Designing a small helical binder against a bacterial metallo-peptidase

A phenylalanine on a surface loop marks our site on the target, a zinc-binding metallo-peptidase from Sphingobacteriaceae. Tyrosines and lysines surround it, and the site extends to a greasy helix at the start of the chain. All structures and binding effects here are computed estimates that no experiment has tested.

The target sequence was MKNLKYLIFFLTISVISLGCKKEAELEPSDIEVQYKLPQGNHDYDPILVALNNKYGTFFLYKFNAVDFGATPVYSTSNFGNNYTVDIADEAYVGKVLSFVQKNWLSYYSDSFLKTNLPFKVLLGQNLRSKASATTTYTVLSSYNQMTLNNFSASFDTMTDAQKKTYVNNLHVEFFNFINNRGKLDIPAEFLTITNYTQTGVTATNFYTYGYVSYVVSLQDNRPTRDFLSYIALITSKTKVELDATILKSSNDTAGLVKKKYDIIINYYKTKYNIDLQAIGNAGVI

The starting binder, with three helices and 63 residues, was SIQEMWQVISQMEDSSVRRRLMELLDQVEVLMRSPDVGTKETKQKILNLLKEMDEIEDKHKAQ

Each design was made by editing the running best and was then compared with it.

We begin with Glu23Met + Glu29His + Leu31Tyr, whose predicted recognition of the target was poorer than in the starting binder. All sat on the binder's second helix, where Glu23 had rested against target Phe119, Glu29 had grazed target Asn144, and Leu31 had met target Ile31. The variant had no reliable placement, so the cause remained open.

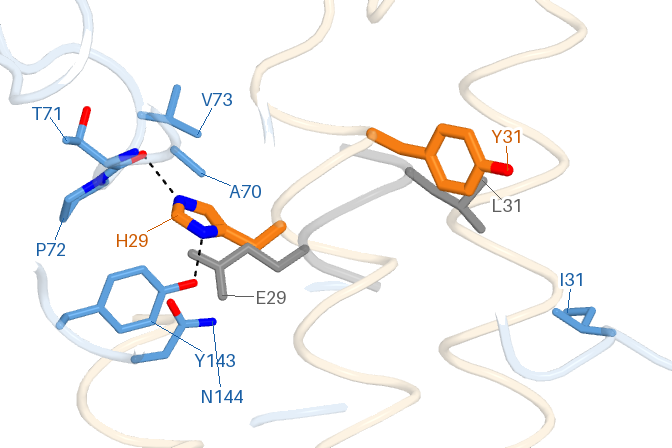
Glu29His and Leu31Tyr near target Ile31, Tyr143 and Asn144, with old side chains gray, new ones orange and target residues blue. Here and below, any dashes link polar atoms that lie close in one sampled model; only those that persist from model to model count as bonds in the text.

The computed outcome of Glu29Met + Ile46Ser was a loss of binding. On the third helix, binder Ile46 had lain against target Val15, and a small polar serine would probably cover that greasy spot poorly. But position 29 also lost its charge, and the binding arrangement was too uncertain to separate the effects.

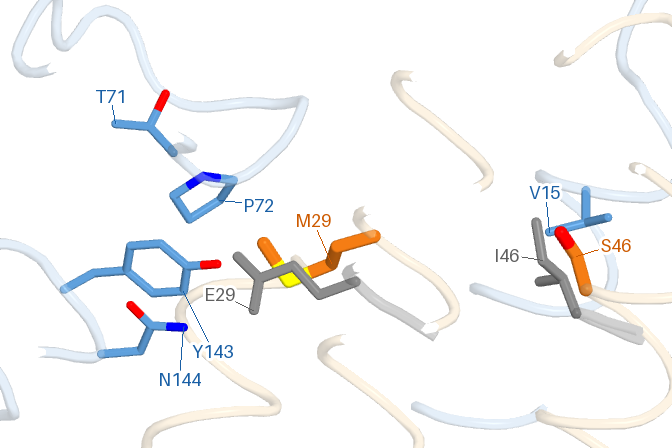
Glu29Met and Ile46Ser with target Val15, Tyr143 and Asn144.

Val30Leu was modelled as a far worse binder than the running best. Binder Val30, on the second helix, had nestled against target Val66, whereas the leucine variant found no convincing fit. Leucine is larger and branches farther from the backbone, so its shape may have been unsuitable.

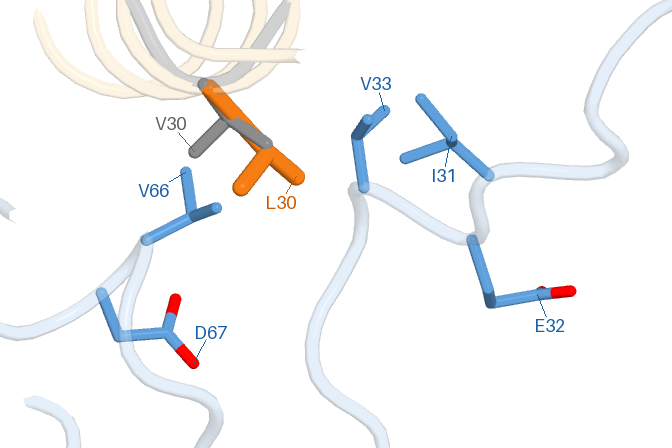
Val30Leu, superimposed on its parent, near target Val33 and Val66.

Asp26Asn was expected to raise affinity greatly, and it became the running best. On the second helix, the aspartate had touched target Tyr35 and Phe119, hydrogen-bonded to that tyrosine, and formed a salt bridge with target Lys120. Asparagine kept the aromatic contacts and hydrogen-bonded to both Tyr35 and Lys120. A neutral amide is cheaper to strip of water than a carboxylate, which plausibly suited this spot beside aromatic rings.

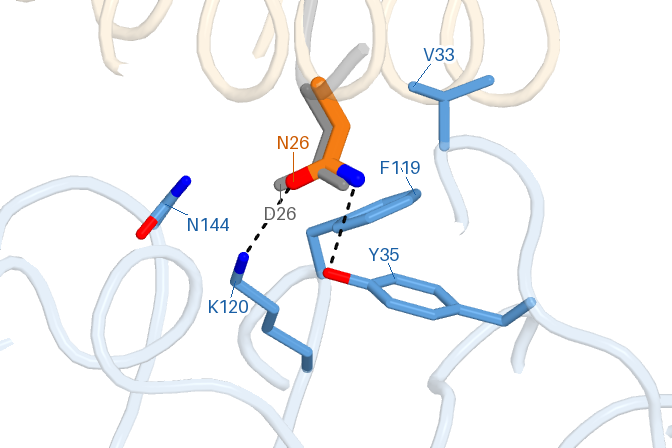
Asp26Asn with target Tyr35, Phe119 and Lys120.

With Ile9Val + Ser10Thr + Ile46Glu, predicted recognition was far poorer than in the running best. The first-helix replacements kept their contacts, position 9 with target Leu4 and position 10, through its backbone, with target Lys183. Glu46 still met target Val15, but binder Met32 no longer did. A charge against that nonpolar surface was a likely cost, though it was not tested alone.

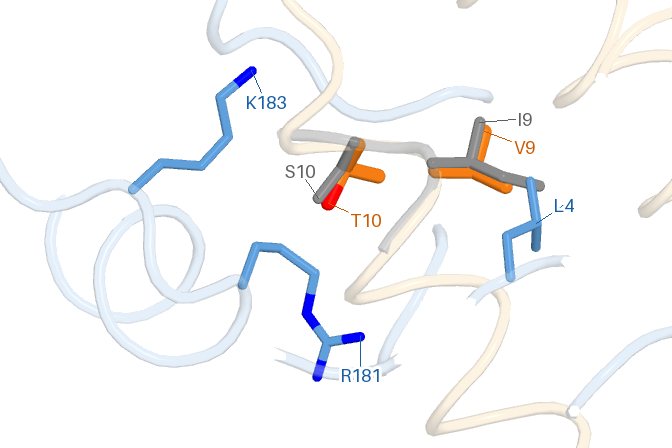
Ile9Val and Ser10Thr with target Leu4, Arg181 and Lys183.

For Val8Trp + Lys43Ala, the predicted outcome was weaker binding. On the first helix, the bulky tryptophan traded valine's contact with target Leu4 for Lys2, Asn3 and Leu7. On the third, alanine gave up lysine's packing against target Val15 and Leu18 and its hydrogen bond to the Leu18 backbone. Either edit could have loosened the fit along the target's greasy helix.

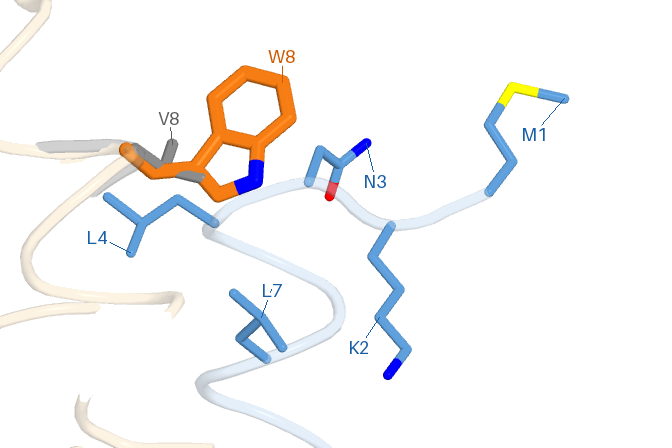
Val8Trp with target Lys2, Asn3, Leu4 and Leu7.

Gln3Pro + Arg19Leu was computed to be a better binder and became the running best. Proline, often tolerated in a helix's opening turn, kept glutamine's contact with target Tyr143. On the second helix, leucine stayed against target Gly56 but surrendered arginine's hydrogen bonds to target Asn52. The contacts alone did not explain the gain.

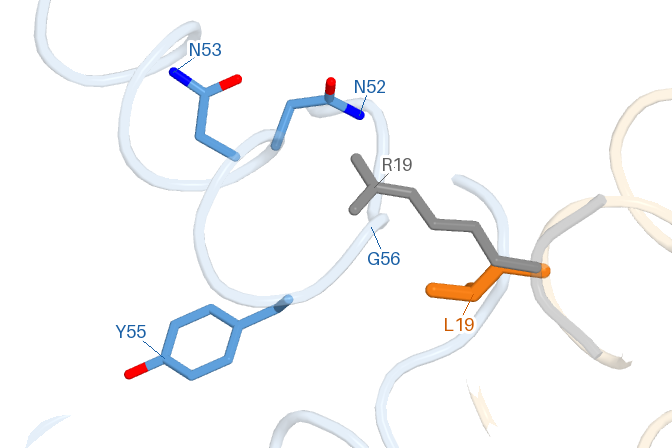
Arg19Leu with target Asn52, Tyr55 and Gly56.

Trp6Phe was expected to lower affinity. From the first helix, tryptophan had spanned target Phe119, Tyr143 and Asn144. The smaller ring no longer reached Phe119, suggesting that the full breadth of the indole mattered.

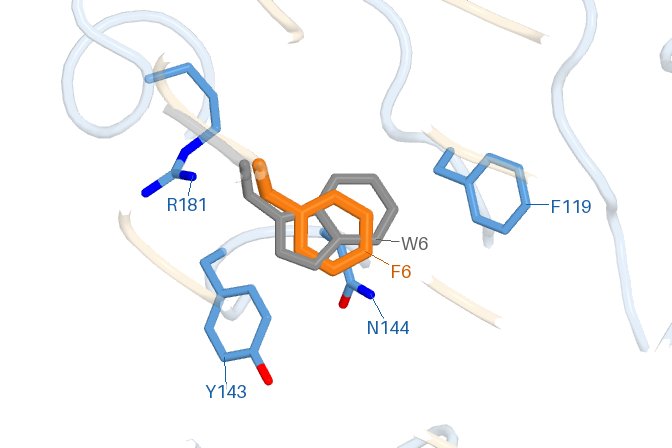
Trp6Phe with target Phe119, Tyr143 and Asn144.

In the Ser15Asp + Val30Ile + Arg33Lys variant, modelled recognition improved, and these second-helix edits were carried forward. Serine had only brushed target Lys114, whereas aspartate formed a salt bridge with it. Isoleucine kept the contact with target Val66 and added target Val33. Unlike leucine, it shares valine's branching next to the backbone, perhaps why it was accommodated. Lysine retained arginine's contact with target Val66 and hydrogen bond to target Tyr143, but lost the bond to target Thr71's backbone. No edit could be credited individually.

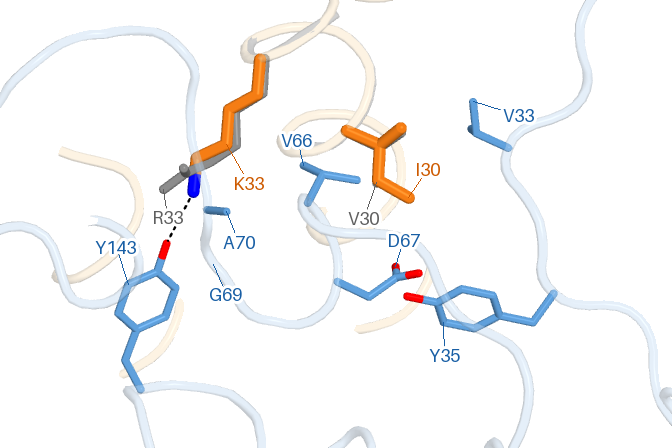
Val30Ile and Arg33Lys with target Val33, Val66 and Tyr143.

The computed result of Lys33Leu was a loss of binding. Leucine touched target Thr71 and Tyr74 as well as Val66, but could not hydrogen-bond to target Tyr143. The extra packing apparently failed to replace the polar tip that both lysine and arginine had offered.

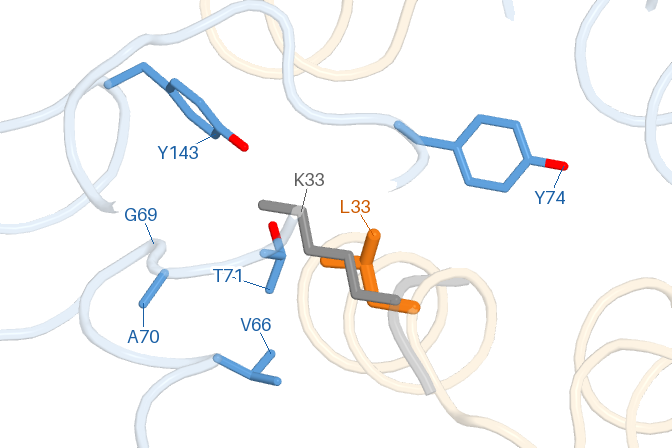
Lys33Leu with target Val66, Thr71, Tyr74 and Tyr143.

Met5Val was predicted to be about as good a binder as the running best, and methionine stayed. This first-helix position kept target Leu7 and exchanged target Ile8 for Leu11, so one hydrophobic contact seemed to substitute for another.

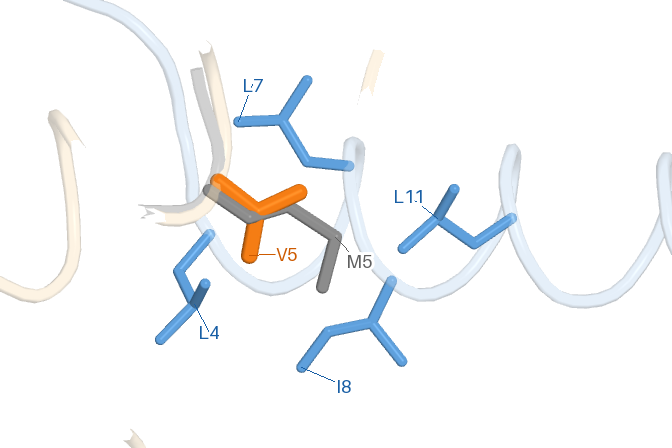
Met5Val with target Leu7, Ile8 and Leu11.

Arg18Asn + Asp36Lys + Gly38Val was expected to reduce affinity. On the second helix, asparagine removed a like-charge approach to target Lys183, but also arginine's hydrogen bond to the backbone of target Lys114. In the following loop, Lys36 only skimmed target Pro72, and Val38, like the glycine, hardly engaged the target. The lost bond or a less flexible loop might have been responsible.

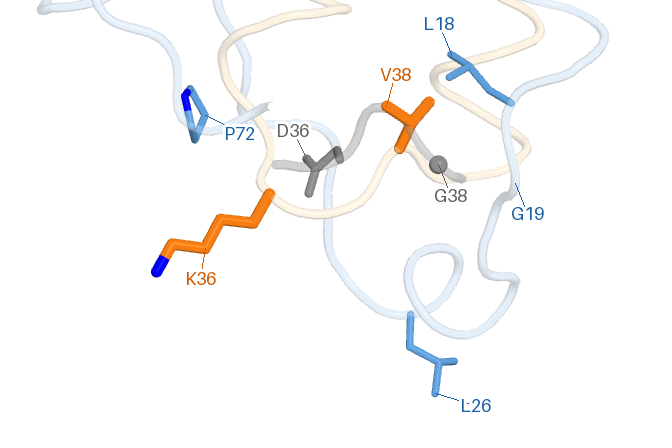
Asp36Lys and Gly38Val near target Leu18, Gly19 and Pro72.

With Glu29Arg + Thr39Ile, computed recognition was far poorer, and the binder docked differently. In the running best, binder Glu29 hydrogen-bonded to target Tyr143 and Asn144, while arginine bonded to target Asn52 instead. The loop isoleucine lost threonine's contact with target Leu26. Every design replacing Glu29 had fared worse, though always alongside other edits.

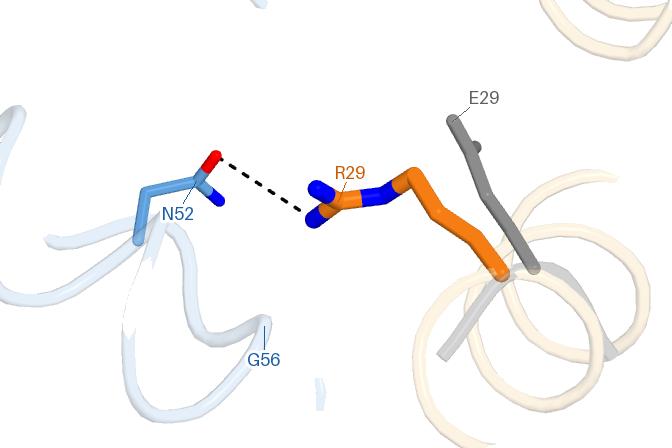
Glu29Arg, with the binders superimposed, near target Asn52 and Gly56.

The predicted outcome of Pro3Gly + Leu19Val + Asp58Glu was a large loss of binding. Glycine all but lost proline's contact with target Tyr143, valine still met target Gly56, and the third-helix glutamate preserved the salt bridge to target Lys5, although binder Glu57 no longer touched that lysine. Glycine and valine can both destabilize helices, which may have contributed.

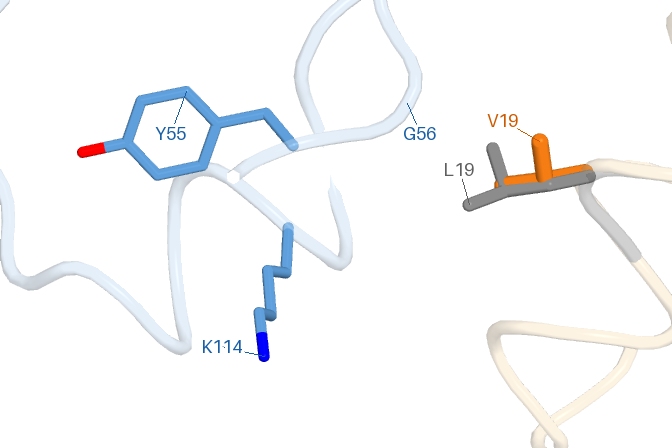
Leu19Val with target Tyr55, Gly56 and Lys114.

The overall best therefore carried Gln3Pro + Ser15Asp + Arg19Leu + Asp26Asn + Val30Ile + Arg33Lys. It had a confidently modelled interface and was predicted to bind far better than the start.

Its sequence was SIPEMWQVISQMEDDSVRLRLMELLNQVEILMKSPDVGTKETKQKILNLLKEMDEIEDKHKAQ

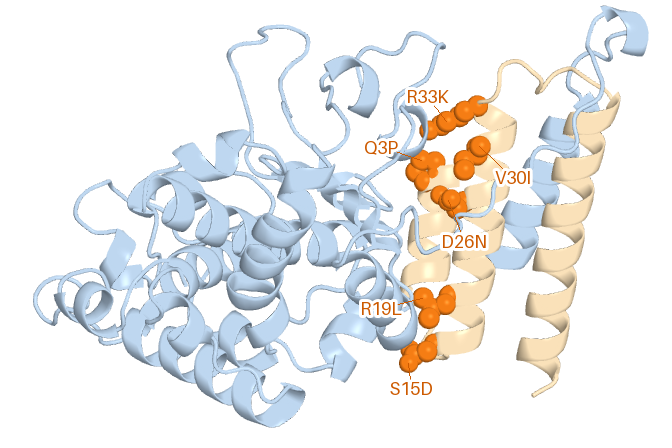
The final complex, with the target pale blue, the binder pale orange and side chains that differ from the start as orange spheres.

So what did this target want? The predictions most clearly favored a neutral amide at binder position 26, beside target Tyr35, Phe119 and Lys120, and a broad tryptophan at 6, reaching from target Phe119 to Tyr143. They also favored valine or isoleucine at 30 against target Val66, and a long hydrogen-bond donor at 33 for target Tyr143. Leucine was disfavored at both positions, while position 5 accepted methionine or valine.

Evidence from combined edits was less certain. It favored binder Pro3 against target Tyr143, Asp15 and Arg18 by target Lys114, Leu19 over target Gly56, and Glu29 facing target Tyr143 and Asn144. Along the target's greasy helix, the predictions favored keeping binder Val8, Lys43 and Ile46, and avoiding a bulky ring at 8, a shortened side chain at 43, or a polar or charged one at 46.